User: The target is molybdopterin-guanine dinucleotide biosynthesis protein A from Dinghuibacter, possibly just one domain, and the design is a 77-residue minibinder. Where do they meet?

Target sequence: MSTELTGIVLCGGESRRMGADKGLLPWAPPGAAAPAPGAPPAAPARPTAADTPPTAAAPPLTWAGRAVALIERQGLPWLISVRSAQVDTYEKLFGDRLVLDDGEAPGPLGGLLSAYHACPGTDLLLLACDMTAIDEAILDELLKAYKNIPDEDFFVYQTDGFAEPFPGIYRARAIKPVESLQLLLRGGRTHFLPVTRPEAFINRNTP

Starting design: MERYEVRLPDGIILYVYLEDGKYYLEELITPDGESISDDDRYRLEQRDDRVLLLYRGKNEVRYFSLKRFKSSLRRVR

Modelled complex:
């Protein structure tokens, strides 16, 4: 039997400053600005067999959709962690790909524990939807460590001696209820990767 | 009584049955093959237009619209 790895996009934390749902903020992929030179003016693009067929589940152009697209490009299944008040909106955008963070545990630990209960026996790749500068290179480095080091339980980046819990990989066998994610990481066998681009690990609060 | 299979994208498999217009969880199979079949750990609850997977009876852990849930059923046997 193989152990599965599932990507979890964390959208259940509310912005404490504004109360806004950051996962729903618009996202413009790099280079998706103006129409290409020589393109017909104002002509809508035709979804035709002459083009690459659209993938059936192209992610929405939101911060959450950006995170989903990163996980999909790694070939991983994904789910979105939300609070109950967010379910109706996220279901319309992402379908039945939701897990509930009921808020019983504080902060990012709540997202981890709720996903652990919803995905029994599944290793988890956590990604915060508001860390919009996280890219494929950062995820690839985590995934390589996870694949190559089976004896470690957790894989996270570290800045100035402090763990960056997202993005991070958490093996199901070692997830347990403790007081915080930092305590979980200190109590387990954690592989730390150096942060070489500290600006990528910033949680954004505005578009 | 008809038995159905629902395969989830994370590798979990649900076996469900339909009784009196409602879906009930018979068994949950984890990606590593563990079978969980007791109501104390996982069960389904149908509320209006939703089917909910509950953990230990106290937390909603996954959501399905009833319409999409019905379309994902695959009859077994």
């Amino acid at each position: 039997m193989s152990t599965e790895l599932t990507g979890i996009v964390l959208c259940g934390g509310e912005s404490r400053r504004m109360g806004a749902d950051k996962g729903l903020l618009p996202w413009a992929p790099p280079g998706a600005a103006a129409p290409a030179p020589g393109a017909p003016p104002a002509a809508p693009a035709r979804p035709t067999a002459a083009d690459t067929p659209p993938t059936a589940a192209a992610p929405p152009l939101t911060w959450a959709g950006r995170a989903v697209a990163l996980i999909e490009r790694q070939g991983l299944p994904w789910l979105i962690s939300v609070r109950s008040a967010q379910v109706d909106t996220y279901e319309k955008l992402f379908g039945d790909r939701l897990v509930l963070d009921d808020g019983e545990a504080p902060g990012p630990l709540g997202g981890l524990l709720s996903a652990y209960h919803a995905c029994p026996g599944t290793d988890l790749l956590l990604l915060a939807c508001d860390m919009t500068a996280i890219d494929e290179a950062i995820l690839d480095e985590l995934l390589k460590a996870y694949k190559n080091i089976p004896d470690e339980d957790f894989f996270v980046y570290q800045t100035d001696g402090f763990a960056e819990p997202f993005p991070g990989i958490y093996r199901a066998r070692a997830i347990k209820p403790v007081e915080s994610l930092q305590l979980l990481l200190r109590g387990g066998r954690t592989h730390f990767l150096p942060v070489t681009r500290p600006e990528a690990f910033i949680n954004r609060n505005t578009p | 009584m008809e038995r159905y299979e629902v395969r989830l994208p994370d590798g979990i498999i649900l076996y469900v049955y339909l009784e009196d217009g409602k879906y009930y969880l018979e068994e949950l199979i984890t990606p590593d093959g563990e079978s969980i079949s007791d109501d104390d750990r996982y069960r389904l609850e149908q509320r209006d237009d939703r089917v909910l997977l509950l953990y230990r009876g106290k937390n909603e852990v996954r959501y399905f619209s009833l319409k999409r849930f019905k379309s994902s059923l695959r009859r077994v046997r």

Advisor: The binder's seventh strand lies against the target's strand at L100. Around it, the binder meets the target's helical residues V87, E91, H117 and A118, and loop residues including E4, D96 and P120. All structures here, and all verdicts on whether a change strengthens, weakens or maintains binding, are computed rather than measured.

User: What happens in the first round, with D to E at position 10 and Y to D at position 63?

Advisor: The pair is predicted to be very harmful. The binder's D10 rests on target T6 and its Y63 covers target V87 and L100, but the variant cannot be placed reliably. Swapping a ring for a charge beside hydrophobic residues is the likelier cause, though neither change is isolated.

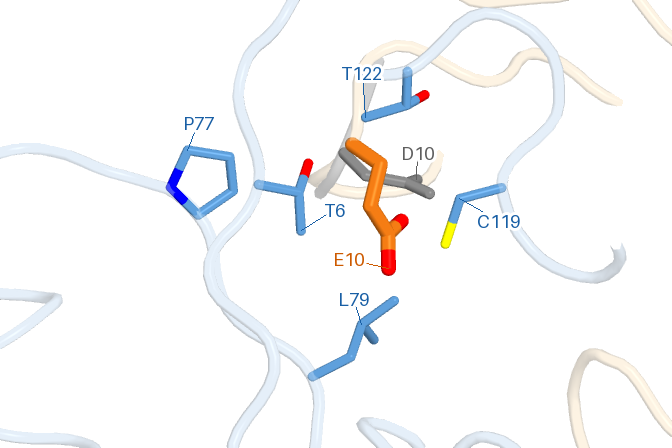
D to E at position 10, overlaid on the earlier pose near target T6 and L79, with the old side chain gray, the new one orange and target residues blue. These views use one predicted model apiece and draw its polar contacts as dashes; a bond that most other predictions lack is treated as absent in the text.

User: And F to N at position 64?

Advisor: It badly underperforms in silico. The binder's F64, in the seventh strand, lies against target D96, and with asparagine no dependable pose emerges. The ring may support the binder's fold as well as the interface.

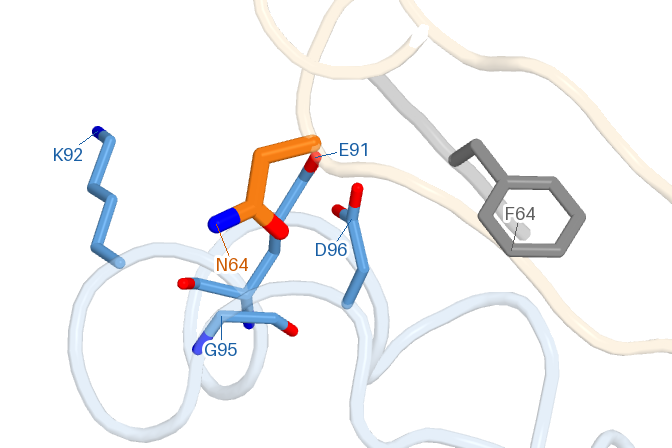
F to N at position 64, overlaid on the earlier pose near target G95 and D96.

User: How about E to D at position 60 with R to V at position 62?

Advisor: This is a far poorer predicted binder, and its placement is uncertain. Originally, binder E60 touches target L100, while binder R62 lies against target L79 and A118 and hydrogen-bonds to the latter's backbone. Valine cannot supply that side-chain bond, but either change could be responsible.

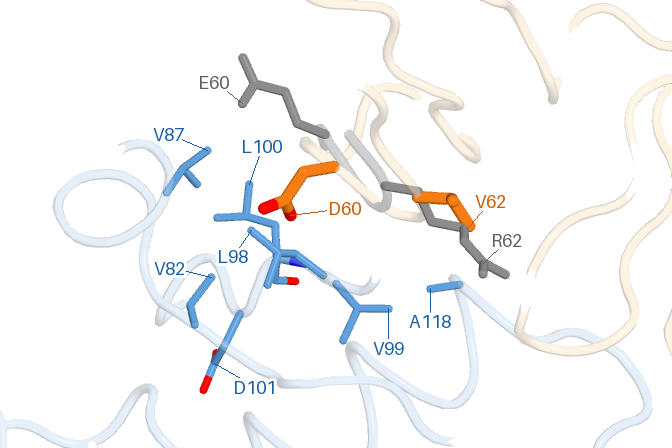
E to D at position 60 and R to V at position 62, overlaid on the earlier pose near target L100 and A118.

User: What does D to S at position 32 do?

Advisor: It is predicted to bind far better and becomes the working design. In this loop, aspartate only grazes target M1, and serine only grazes target E4 and G121. Elsewhere, binder D10 gains contact with target L79, and binder V61 with target H117. Removing a negative charge near the acidic E4 may let the binder settle more closely.

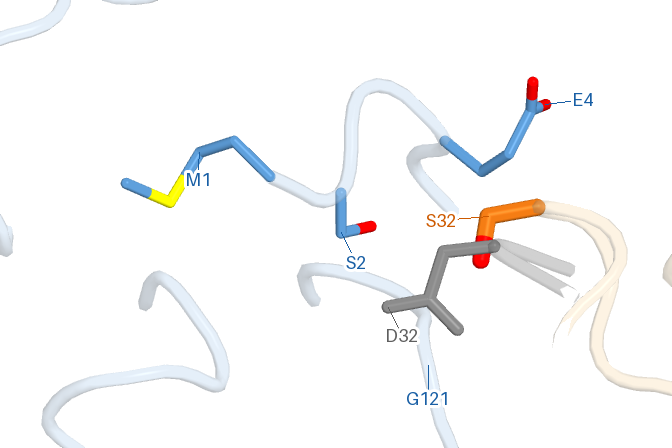
D to S at position 32, near target M1, E4 and G121.

User: Next door, what about P to Y at position 31?

Advisor: The variant underperforms the working design in silico. Proline touches target E4, and tyrosine keeps that contact while adding packing and a hydrogen bond to target T3's backbone. However, binder T30 loses target G121, so the bulky ring may displace the loop.

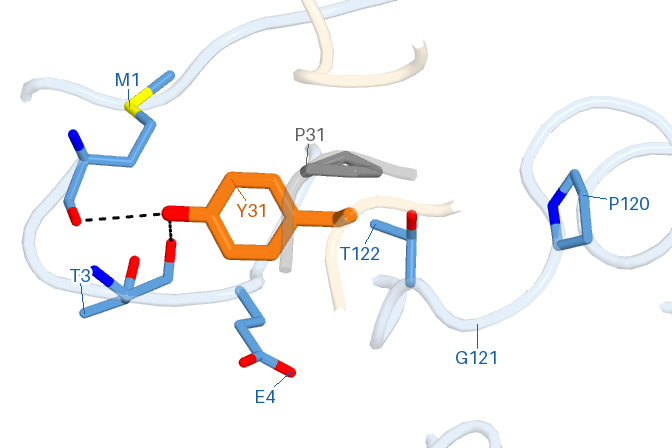
P to Y at position 31, near target T3, E4 and G121.

User: And R to W at position 50?

Advisor: That is predicted to be harmless, though no improvement, so arginine stays. This loop residue trades a salt bridge with target D88 for packing on target V87, D88 and E91. Binder R68 also loses its salt bridge to target D96. The new packing plausibly offsets the lost polar interactions.

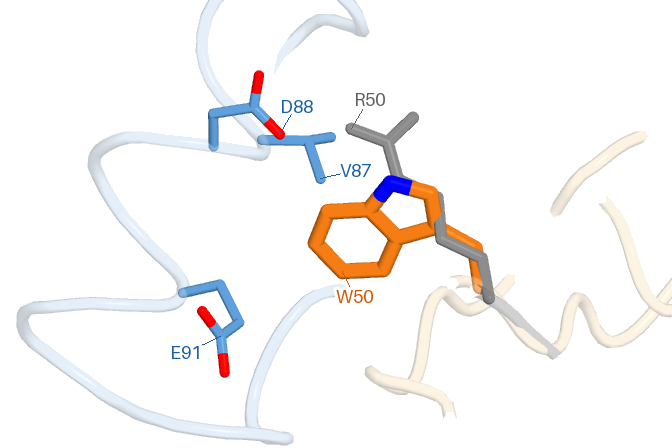
R to W at position 50, beside target V87, D88 and E91.

User: What about R to A at position 62 with Y to E at position 63?

Advisor: Together they are predicted to bind much worse, with no trustworthy pose. Alanine removes the side chain that reaches target L79 and A118, while glutamate replaces a ring lying on target V87 and E91. It may be repelled by E91, but the two effects cannot be separated.

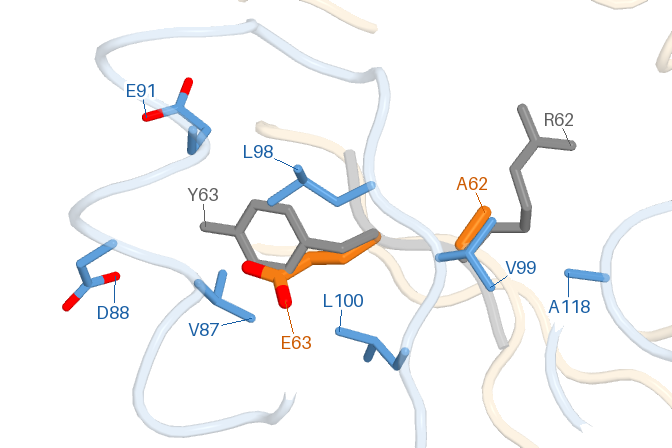
R to A at position 62 and Y to E at position 63, overlaid on the earlier pose near target V87, E91 and A118.

User: What does E to D at position 60 do alone?

Advisor: It performs about equally in silico and is not kept. Either acid merely brushes target L100, although binder V61 loses target H117. This suggests that replacing the binder's R62 drives the third round's result.

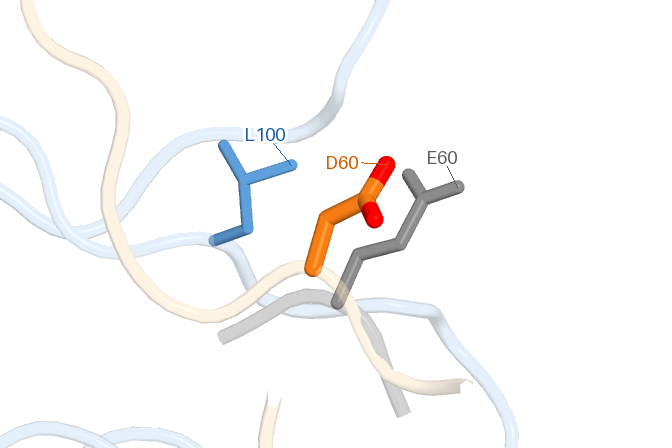
E to D at position 60, next to target L100.

User: And Y to F at position 55?

Advisor: It is a much poorer predicted binder. The binder's Y55, in the sixth strand, leans on target H117, and without its hydroxyl the docking becomes uncertain. Phenylalanine could pack similarly, so the contacts do not explain the loss.

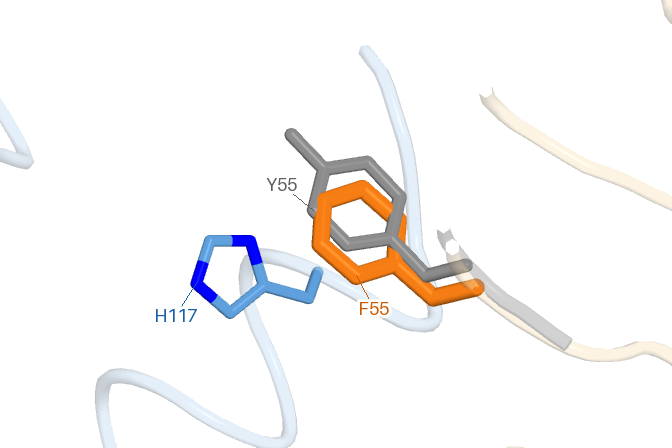
Y to F at position 55, beside target H117.

User: How do R to E at position 50 and R to M at position 68 fare?

Advisor: They underperform heavily in silico. Position 50 gives up its salt bridge with target D88 and has no stable partner. In the binder's helix, methionine still touches target D96 but loses arginine's salt bridges to it and target E91. Making the binder more negative opposite this acidic patch probably hurts, though the blame cannot be divided.

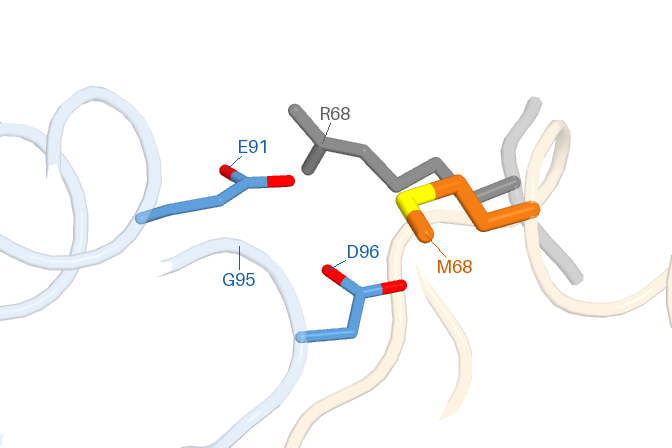
R to M at position 68, near target E91 and D96.

User: What about E to P at position 60?

Advisor: Proline is predicted to be helpful and joins S32 in the working design. It sits against target L100, which glutamate hardly reaches, and a nonpolar ring seems better suited to that leucine. The wider interface shifts too: binder P31 gains target G121 and T122, binder R56 replaces Y55 against target H117, and binder R50 loses its salt bridge.

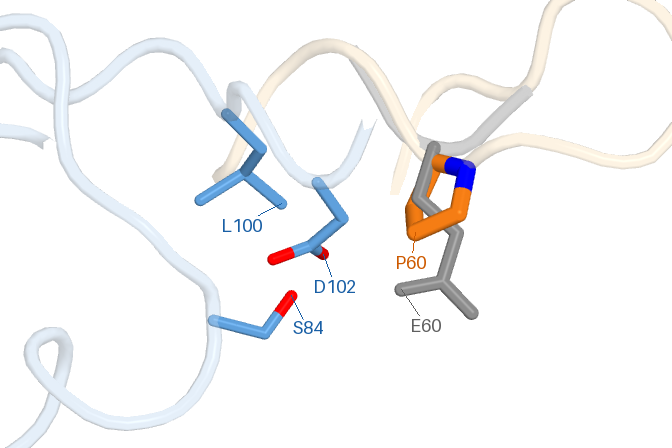
E to P at position 60, near target S84, L100 and D102.

User: And I to V at position 12?

Advisor: Predicted binding is essentially unchanged, so isoleucine stays. In the second strand, it touches target C119 and P120. The shorter valine reaches only C119, which binder D10 now also contacts, perhaps compensating.

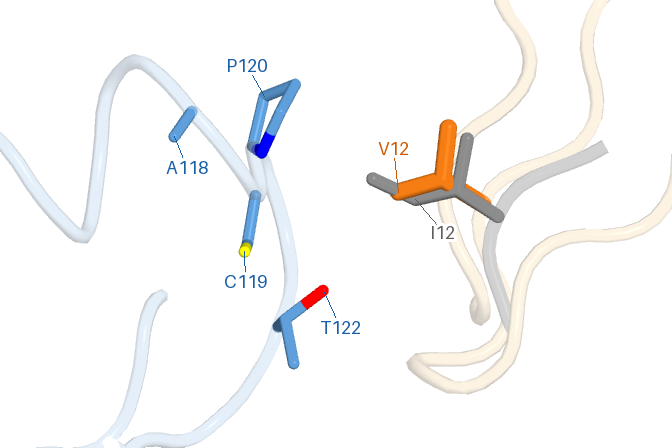
I to V at position 12, beside target C119 and P120.

User: What about I to L at position 12?

Advisor: This is also predicted to be harmless, and is not adopted. Leucine keeps target P120 and lets go of C119, while binder L28 loses P120. The position appears tolerant of differently shaped aliphatic side chains.

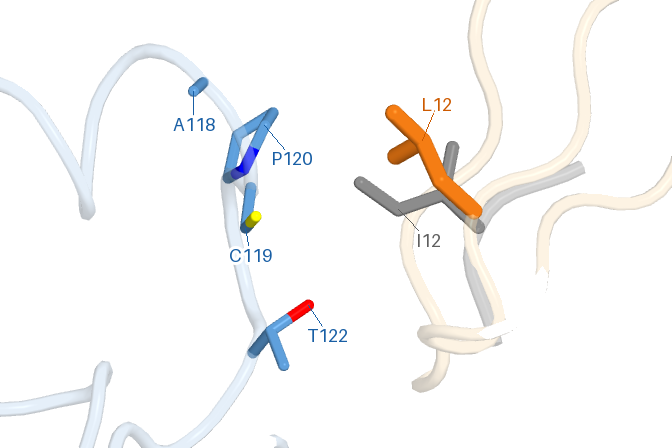
I to L at position 12, beside target C119 and P120.

User: Suppose I to L at position 12 comes with V to F at position 61?

Advisor: That combination is predicted to bind far worse. Leucine alone is tolerated, which points to phenylalanine. Like valine, it pairs its backbone with target L100 and touches target H117 and A118. Elsewhere, contacts are reshuffled, with binder I36 leaving target P120 and binder P31 leaving target T122. The larger ring may push the binder out of position.

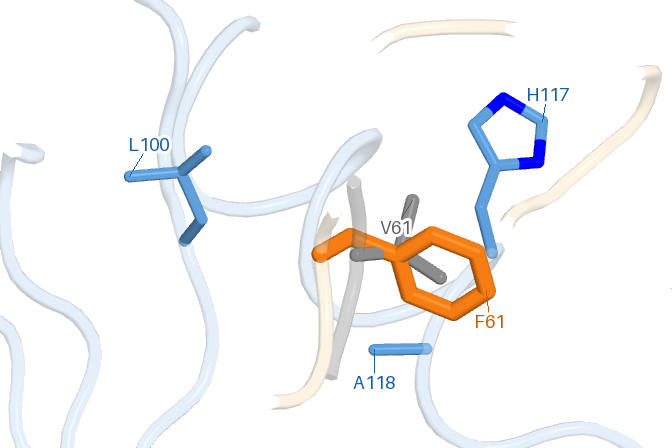
V to F at position 61, among target L100, H117 and A118.

User: And R to E at position 68?

Advisor: It is a poorer predicted binder. Both side chains touch target D96, and arginine has no salt bridge in the current model. Binder Y63 loses contact with D96, while binder S65 trades packing on it for a hydrogen bond. Repulsion between neighboring acids is a plausible cause.

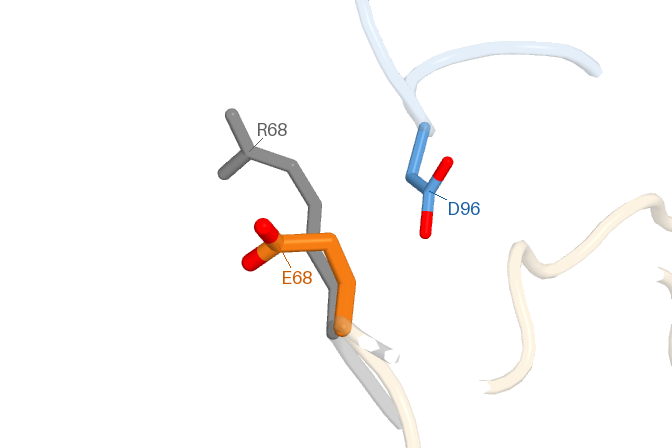
R to E at position 68, next to target D96.

User: What does Y to F at position 4 do?

Advisor: It is predicted to be neutral and is left out. Neither ring, in the binder's first strand, makes lasting contact with the target.

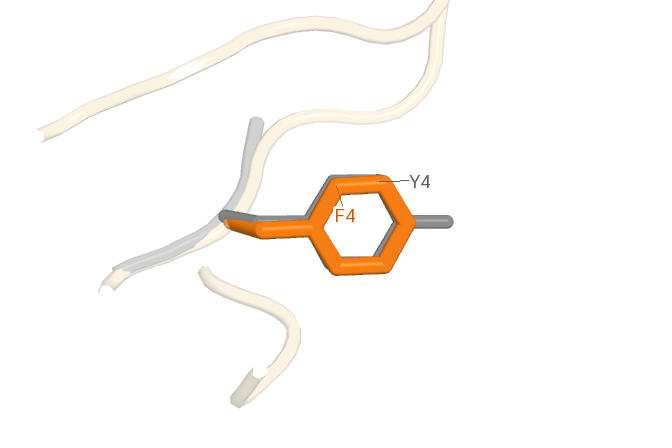
Y to F at position 4, with no target residue close enough to draw.

User: How about P to V at position 31 with N to R at position 59?

Advisor: The pair outperforms the working design in silico, and both changes are carried forward. Valine keeps proline's contacts with target E4 and T122 but not G121. At position 59, in the seventh strand, asparagine has no steady partner, whereas arginine forms a salt bridge with target E104. Binder R62 also regains target L79 and A118. The salt bridge is an appealing explanation, but neither change appears alone.

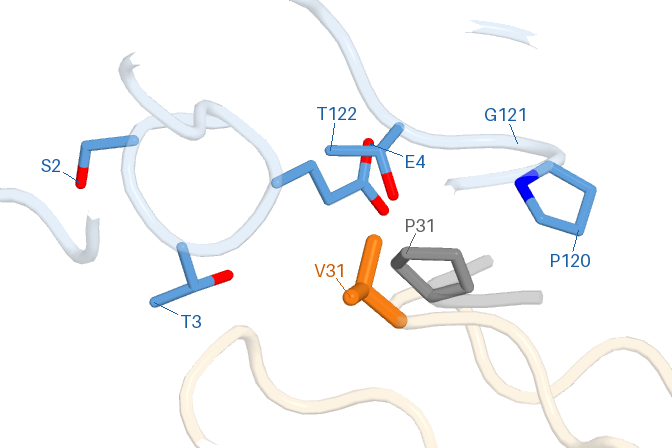
P to V at position 31, near target E4, G121 and T122.

User: And P to L at position 60 with F to N at position 69?

Advisor: These are predicted to be very harmful. Leucine still meets target L100, and in the helix, asparagine hydrogen-bonds to target D96, which phenylalanine only skims. Yet binder Y63 loses its backbone bond with target L98, binder R59 its packing on target E104, and binder V31 its contact with target T122. Either change might disturb the strand's alignment.

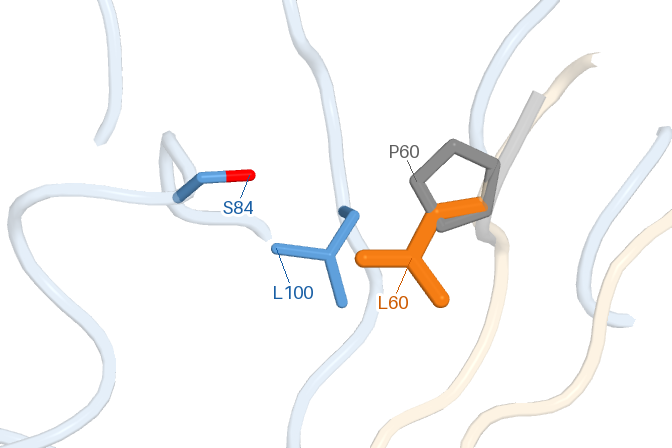
P to L at position 60, near target S84 and L100.

User: Which design comes out best, and what does this target want?

Advisor: The best carries V31, S32, R59 and P60. It is predicted to bind far better than the start, with a confidently modelled interface.

Final design: MERYEVRLPDGIILYVYLEDGKYYLEELITVSGESISDDDRYRLEQRDDRVLLLYRGKRPVRYFSLKRFKSSLRRVR

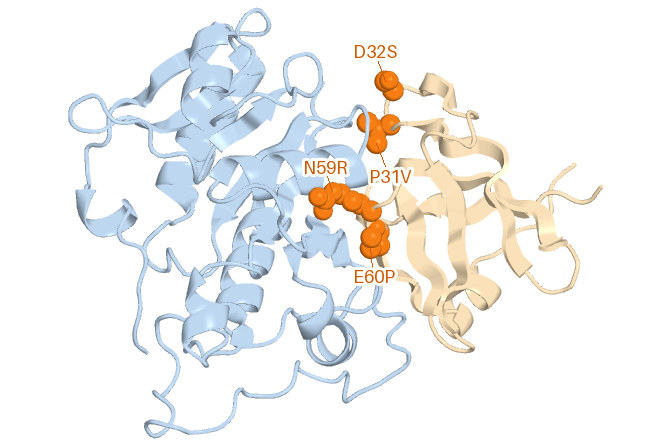
The whole final complex, with the target pale blue, the binder pale orange and side chains differing from the start as orange spheres.

The predictions favor a binder strand whose backbone pairs with target L100 and L98 through positions 61 and 63. Along it, they favor proline at 60 against target L100, a compact valine at 61 by target H117 and A118, and phenylalanine at 64. Arginine at 62 and tyrosine at 63 look worth keeping, although they are only replaced in paired changes.

Around that strand, the predictions favor arginine at 68 facing target E91 and D96, probably arginine at 59 facing target E104, and tyrosine at 55. Position 12 accepts isoleucine, valine or leucine near target C119 and P120, and the loop near target E4 does best with modest, uncharged side chains at 31 and 32. They disfavor aromatic bulk at 31 or 61 and negative charge facing the target's acidic residues, particularly at 32 and 68.